# Minibinder variants against a bacterial DUF559 domain-containing protein

The target was a bacterial DUF559 domain-containing protein.

Target sequence: MRRLIPYRRDLKERAQELRKNMTLAELTLWDKIRRKATGAEFHRQVPLLDYIVDFYCHEIGLAIELDGSIHENQIIEDGLRQGRLEEKGVHFLRFTNEEVFKDIDAVIIAIEDRIEECL

Starting binder sequence: DEDDEENDPRYRLYFQFLKMFMSAVKQIQKKDPSKETEDKAFGYFQRLGAALRAGDPEEAMATIQDMYDELLAQ

Predicted starting complex, target first:
């Protein structure tokens, strides 16, 4: 059952900009999960509450995030962000850019395993 | 819906470069699966990403050629 999560409307424009400027690691992962390749429908750069998640499946509430540069204040903000979204039923799966480049097959297996856990 | 990667010429270009790059990486990994070589290839992956975000296809091609010259051509 799909759950609607509201979002700040001004994030729509930023999400569109992020979709136009995705990193190569994000494109590498997107190439493998787009068009329901995992069996779940993911969307890119999805606004949820006050945040934008890298990849999100609305049907099961699964967010997939790739690590970028982390600054000191971003670490604290990331914890608060994830906690707020988890309270809304969002599940998180995180990978580094290096994992996507070096171990894309393992990344896909982990995603598929998590999808089964959320079904 | 929120995107249509088949109709976005920017994504078609990015995927073409990505496919060329990863094909070369496959050949490099077959030749030398060492962690050192893999780390160097990741450096080129980051450089390619920067070139594509800058809209610089000449630098993107140079990145692929430089990686080939260093890690595949002897």
């Amino acid at each position: 059952m799909r759950r609607l999560i509201p979002y700040r409307r001004d994030l729509k424009e930023r999400a569109q900009e992020l979709r136009k400027n995705m990193t190569l690691a994000e494109l590498t992962l997107w190439d493998k999960i787009r068009r329901k390749a995992t069996g779940a429908e993911f969307h890119r750069q999805v606004p949820l509450l006050d945040y934008i998640v890298d990849f999100y499946c609305h049907e099961i509430g699964l967010a997939i995030e790739l690590d970028g540069s982390i600054h000191e204040n971003q670490i604290i903000e990331d914890g608060l962000r994830q906690g707020r979204l988890e309270e809304k039923g969002v599940h998180f799966l995180r990978f580094t850019n290096e994992e996507v480049f070096k171990d894309i097959d393992a990344v896909i297996i982990a995603i598929e395993d998590r999808i089964e856990e959320c079904l | 819906d929120e995107d249509d990667e088949e109709n976005d010429p920017r994504y078609r270009l990015y995927f073409q470069f990505l496919k060329m790059f990863m094909s070369a990486v496959k050949q490099i990994q077959k030749k030398d699966p060492s962690k050192e070589t893999e780390d160097k290839a990741f450096g080129y992956f980051q450089r390619l990403g920067a070139a594509l975000r800058a809209g610089d296809p000449e630098e993107a091609m140079a990145t692929i050629q430089d990686m080939y010259d260093e890690l595949l051509a002897q």

Nothing here was measured in an experiment: all structures and effects on binding were predicted by computation.

## The acidic N-terminal loop and helix 1

The first candidate, E5D/E6D, shortened two acidic side chains in the binder's N-terminal loop and left predicted affinity about the same. E5 had hydrogen-bonded to target W30 and formed a salt bridge with target R34, whereas D5 only grazed target R44. D6, however, paired with both R34 and R35 of the target, where E6 had reached only R35, which may have compensated. The starting design remained the baseline.

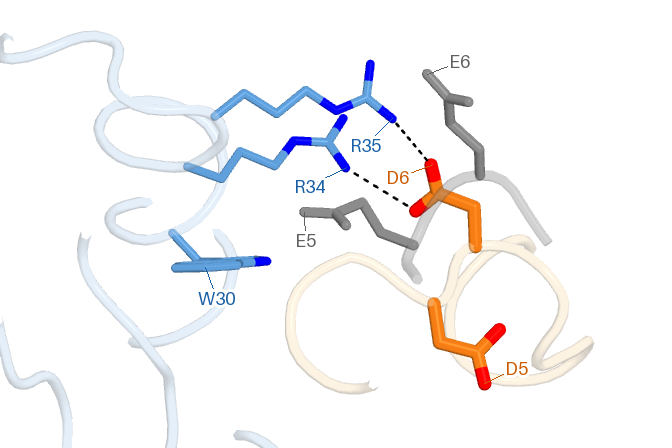
E5D/E6D near target W30, R34 and R35, with old side chains in gray, new ones in orange and target residues in blue. Only one of the repeated predictions is pictured each time, with dashes for its possible hydrogen bonds; the discussion ignores those that don't recur across predictions.

With Q29→R in helix 1, predicted affinity increased greatly. The glutamine had made no lasting contact, but the longer arginine donated a hydrogen bond to the backbone of target F101, plausibly anchoring this end of the helix. Elsewhere, binder L18 gained packing against target L27, while binder E5 lost its hold on target W30 and its salt bridge to target R34. This candidate became the baseline.

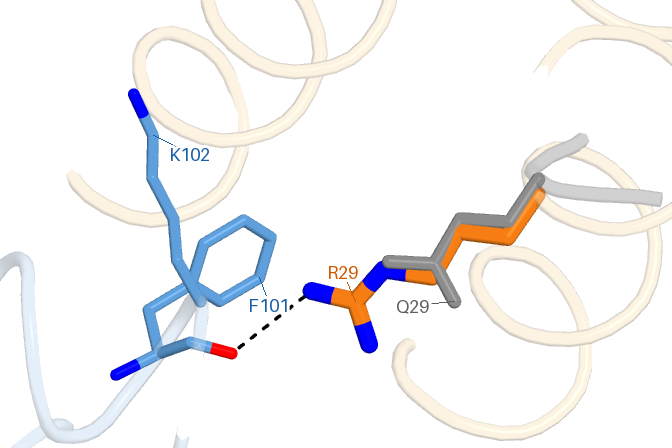
Q29→R beside target F101 and K102.

D3→E/Y11→L, in the loop and helix 1, was computed to be neutral and was not kept. Neither acid at position 3 engaged the target steadily. Y11 had rested against target L27 and W30, and the smaller leucine merely brushed L27. Binder E5 regained its hydrogen bond to target W30, perhaps offsetting the lost packing.

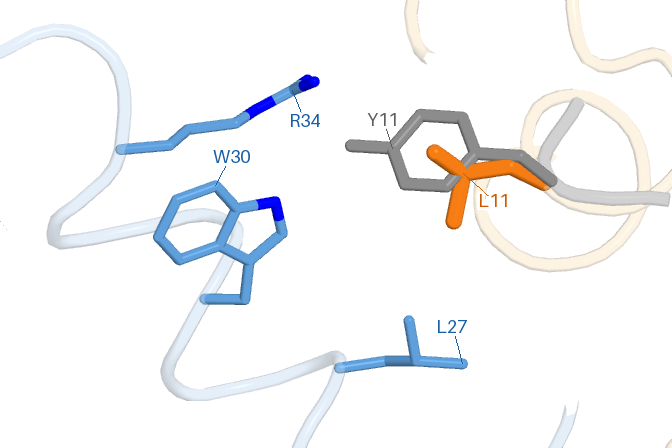
Y11→L with target L27, W30 and R34.

L18→M, in the middle of helix 1, decreased predicted affinity. Leucine had packed against target L24 and L27; methionine kept L24 but exchanged L27 for T28 and D31. Binder F15 also lost contact with target L27. Trading a hydrophobic partner for more polar ones probably suited this nonpolar side chain poorly, and the baseline kept its leucine.

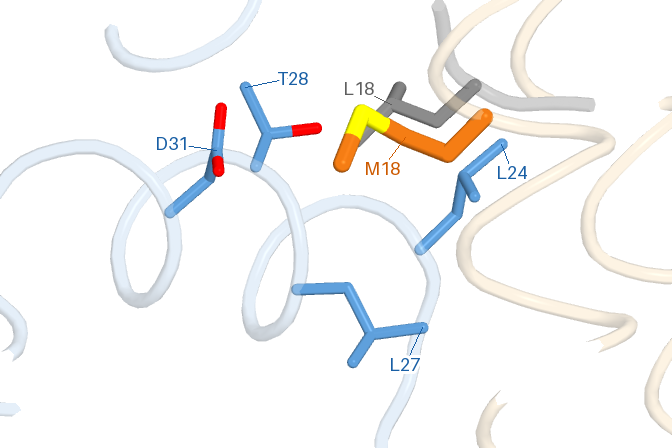
L18→M among target L24, L27, T28 and D31.

The pair D3→E/R29→N was computed to be unfavorable. Position 3 again had no stable partner, and the short asparagine failed to make the arginine's hydrogen bond to the backbone of target F101. That loss was the likelier cause, given the earlier result with glutamine, although neither mutation was tested alone.

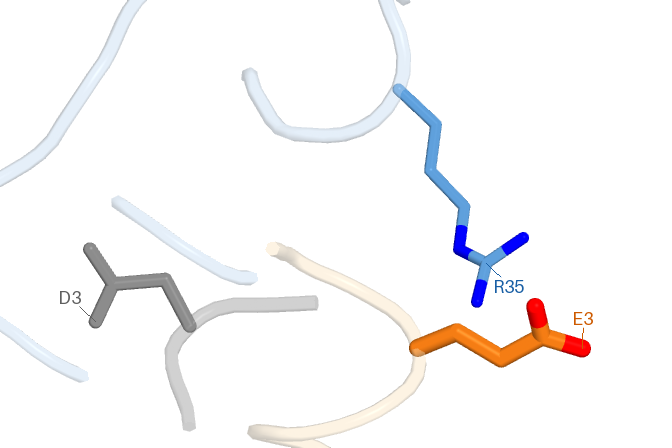
D3→E near target R35, with the old binder superimposed on the new pose.

## The hydrophobic face and its polar margins

Predicted affinity fell sharply with M22→F in the binder's helix 1. Methionine had lain against target F101, and phenylalanine kept that contact while adding target T28. Binder Y11 left target W30 and hydrogen-bonded to the backbone of target R19. These contacts did not explain so large a loss, though a rigid ring may have fitted badly where a flexible chain could adapt.

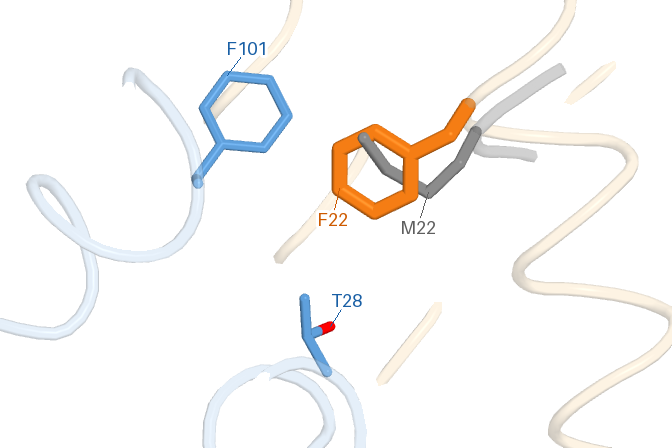
Binder M22→F with target T28 and F101.

F15→V, also in helix 1, made no appreciable difference to predicted affinity. The ring had touched target L27 and D31, and valine retained only L27. Contact between an aromatic ring and an aspartate apparently contributed little here. The baseline kept F15.

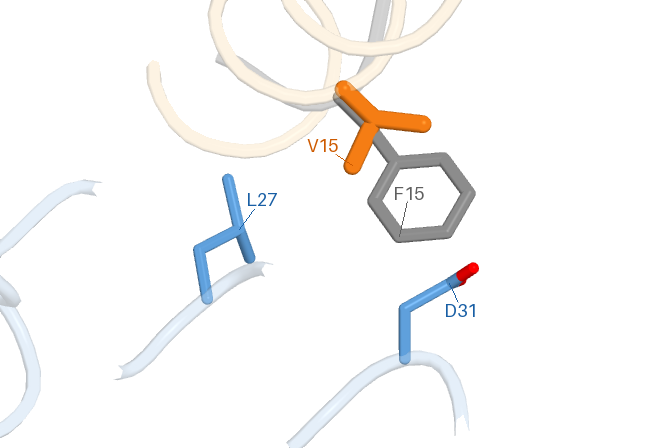
F15→V beside target L27 and D31.

In helix 2, F45→M was computed to be strongly unfavorable. Phenylalanine had spanned target L24, A25 and F101, joining hydrophobic residues from two target helices. Methionine lost A25, and binder L18 also came away from target L24. The broad, flat ring probably filled this patch, and supported the neighboring packing, in a way the slimmer chain could not.

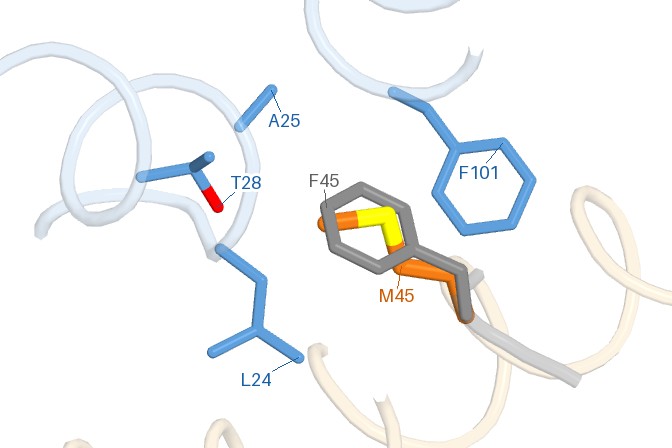
F45→M against target L24, A25, T28 and F101.

E2→T, in the N-terminal loop, lowered predicted affinity. The glutamate had made only a glancing contact with target R44, and threonine made no steady one. Binder Y11 switched from target W30 to target R19 and R44, while binder F15 and L18 both lost target L27. The cost may have come from this rearrangement, or from removing a negative charge near a basic surface.

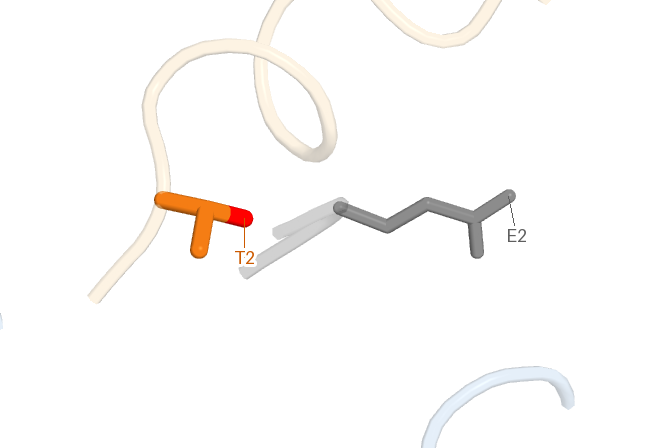
E2→T, with the old binder superimposed on the new pose and no target residue near enough to draw.

## Around target F101 and K102

V25→F/E38→S, one mutation in each of helices 1 and 2, decreased predicted affinity. Position 25 still touched target F101, and position 38 still touched target K102. However, the hydrogen bond from binder R29 moved from the backbone of target F101 to that of K102, and binder Y11 traded target W30 for R44. Crowding by the new ring and the loss of an acid beside a lysine were both plausible causes that this pair could not separate.

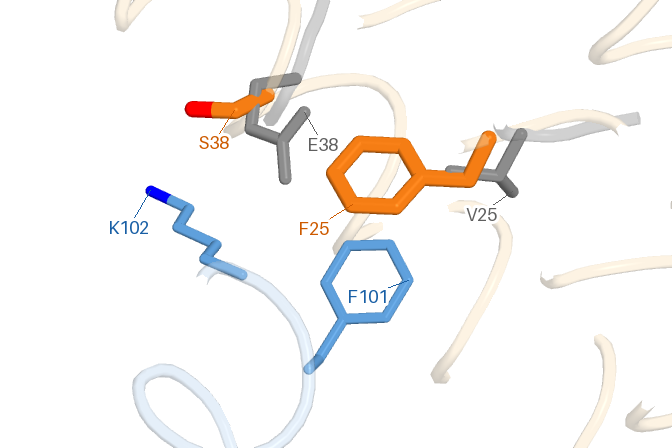
V25→F/E38→S around target F101 and K102.

The helix 2 mutation D39→M was computed to be unfavorable. Aspartate had formed a salt bridge with target K102 despite sitting near the like charge of target E98. Methionine only skimmed E98, and packing was lost between binder Y11 and target W30 and between binder L18 and target L27. The salt bridge seemed to be worth more than relief from the repulsion.

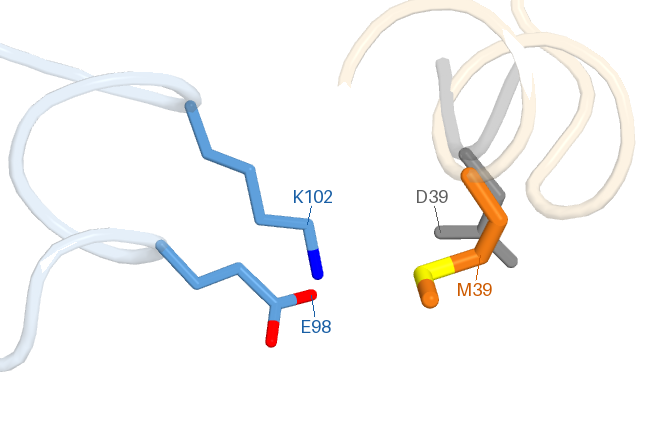
D39→M near target E98 and K102.

Next door, E38→Y produced a large decrease in predicted affinity. Glutamate had simply leaned on target K102, whereas tyrosine also packed against target F101 and hydrogen-bonded to the K102 backbone, as did binder R29. Yet the salt bridge from binder D39 to target K102 disappeared. The bulky ring may have disrupted an acidic setting that suited the lysine, at a price the added contacts could not repay.

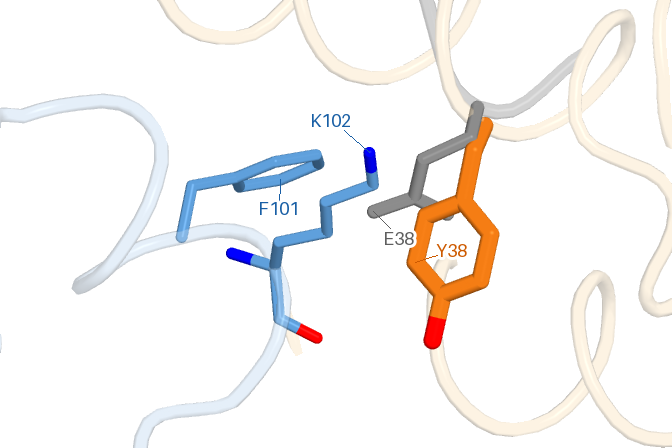
E38→Y beside target F101 and K102.

## The surface around target N21, L24 and L27

Y14→N, in helix 1, increased predicted affinity. Tyrosine had made only marginal contact with target N21, M22 and L27, while the compact amide formed a hydrogen bond to N21. Binder Y11 gained a main-chain hydrogen bond with target K20 and packing against target M22, although it lost target W30 and binder F15 lost target L27. A small polar residue probably let the helix settle against this target loop. N14 joined R29 in the baseline.

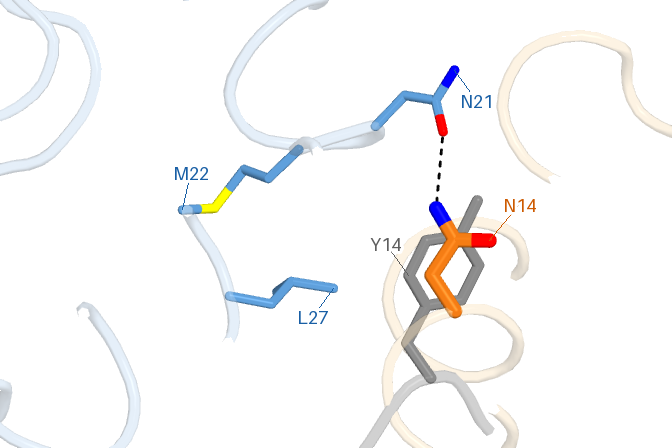
Y14→N with target N21, M22 and L27.

On this new baseline, L18→M left predicted affinity essentially unchanged. This time methionine reached target T28 and D31 while keeping both of the leucine's partners, target L24 and L27, which may be why the earlier penalty did not recur. Binder E2 picked up target H43, but binder N14 lost its hydrogen bond to target N21. The candidate was not adopted.

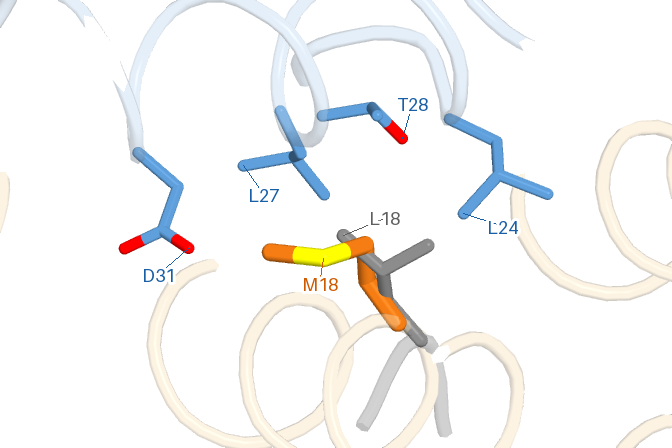
L18→M with target L24, L27, T28 and D31.

D3→T/L18→P was computed to be highly unfavorable. In the baseline, D3 had hydrogen-bonded to target Q16 and L18 had packed against target L24 and L27. The candidate could not be placed reliably on the target, so its contacts were unknown. Proline lacks the backbone NH that a helix needs, making distortion of helix 1 a reasonable but unproven explanation.

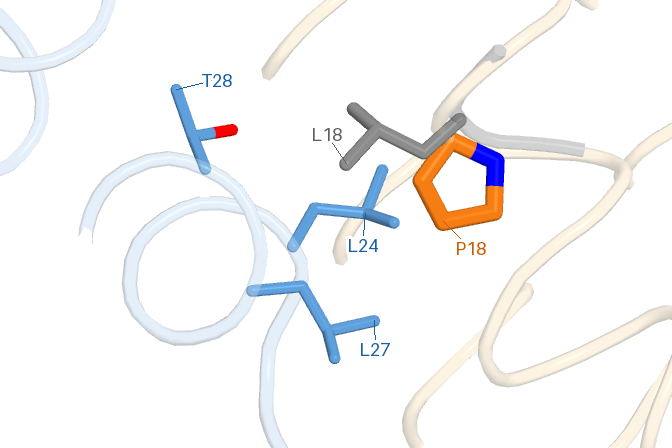
L18→P near target L24, L27 and T28, with the variant superimposed on the earlier design's pose.

With D8→F/G49→P, predicted affinity dropped steeply. D8, in the loop, had rested against target K20, and G49, in helix 2, had lightly touched target L24. Again no trustworthy binding arrangement emerged. Proline may have bent helix 2, and phenylalanine removed an acid from beside a lysine, but their shares in the loss could not be told apart.

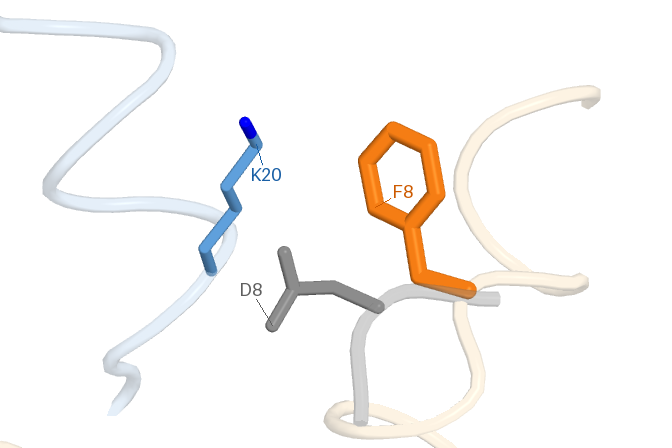
D8→F beside target K20.

F21→V, in helix 1, greatly decreased predicted affinity. The phenylalanine had packed against the ring of target F101, and valine found no stable partner. A new contact between binder E2 and target W30 did not make up for it. Hydrophobic character alone appeared insufficient here without the length to reach the target.

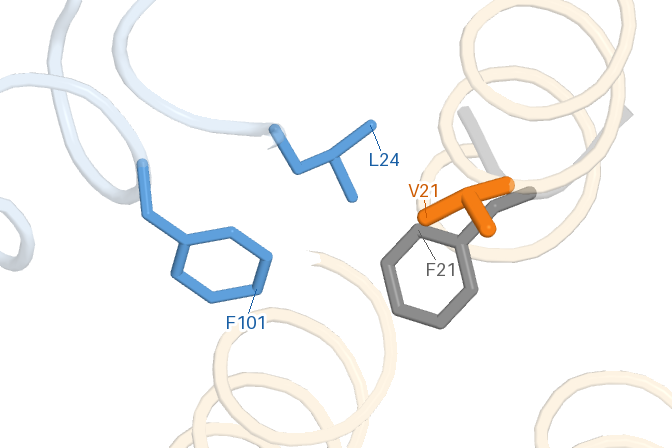
F21→V with target L24 and F101.

For F15→M, the computed effect on affinity was negligible. In this baseline the ring touched only target D31; methionine kept that contact and added target L27, while binder E2 gained a hydrogen bond to target H43. Together with the valine result, this suggested a position tolerant of different nonpolar shapes. F15 stayed.

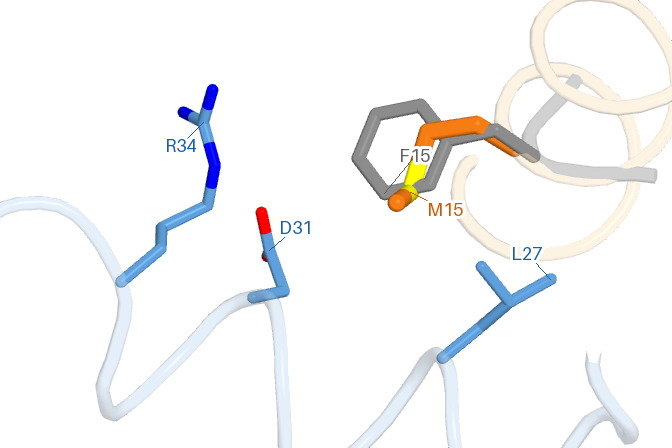
F15→M near target L27, D31 and R34.

L18→M/R53→Q, in helices 1 and 2, increased predicted affinity. R53 had lacked a steady partner in the baseline, whereas glutamine hydrogen-bonded to the backbone of target M22 and packed against target T23. M18 again added target T28 and D31 to L24 and L27. Elsewhere, binder Y11 hydrogen-bonded to target W30, and binder R10 came against target K20 despite their like charges. Binder E6 lost a salt bridge to target R34, and binder N14 its hydrogen bond to target N21.

Because L18→M alone had been neutral on the same baseline, the gain probably depended on Q53, either by itself or together with M18. A neutral amide is well suited to the exposed backbone of a loop. Both mutations were kept.

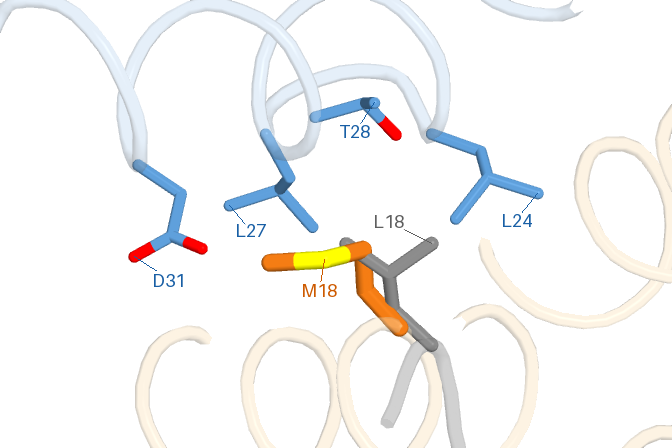
L18→M surrounded by target L24, L27, T28 and D31.

## The interface as a whole

The best design carried Y14→N/L18→M/Q29→R/R53→Q. Its predicted affinity was far higher than that of the start, and its interface was modelled with confidence.

Final binder sequence: DEDDEENDPRYRLNFQFMKMFMSAVKQIRKKDPSKETEDKAFGYFQRLGAALQAGDPEEAMATIQDMYDELLAQ

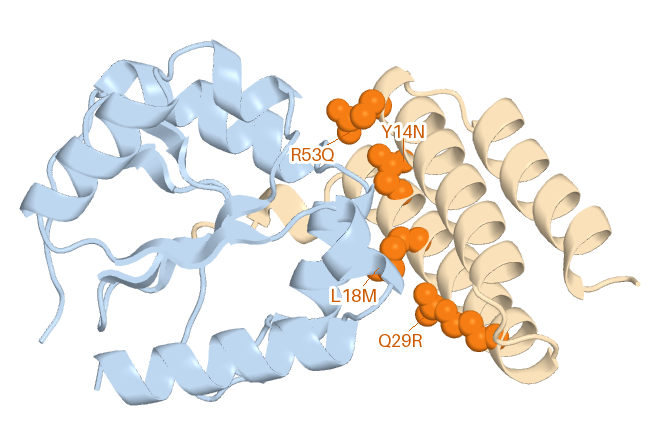
The whole final complex, with the target in pale blue, the binder in pale orange and side chains that differ from the start as orange spheres.

The predictions favored a closely fitted hydrophobic core around target F101 and L24. Binder F21, M22, V25, A41, F42 and F45 surrounded the former, while binder M18, F45, L48 and L52 covered the latter. Among the side chains tried, binder positions 21 and 45 needed their aromatic rings, and position 22 did much better with flexible methionine than with a ring. Position 18 accepted leucine or methionine, apparently provided that it still reached target L27, and position 15 was permissive.

Around that core, the predictions favored polar side chains of the right length: arginine at binder position 29 to reach the backbone of target F101, and amides at 14 and probably 53 beside the target's N21–T23 loop, although the N14 hydrogen bond did not persist. They also supported keeping the binder's acids at 38 and 39 beside target K102, and at position 2 in a loop whose contacts shifted readily. The changes to avoid were shrinking the core rings, adding bulk near target F101, giving up the salt bridge to target K102 and, most likely, placing proline within either interface helix.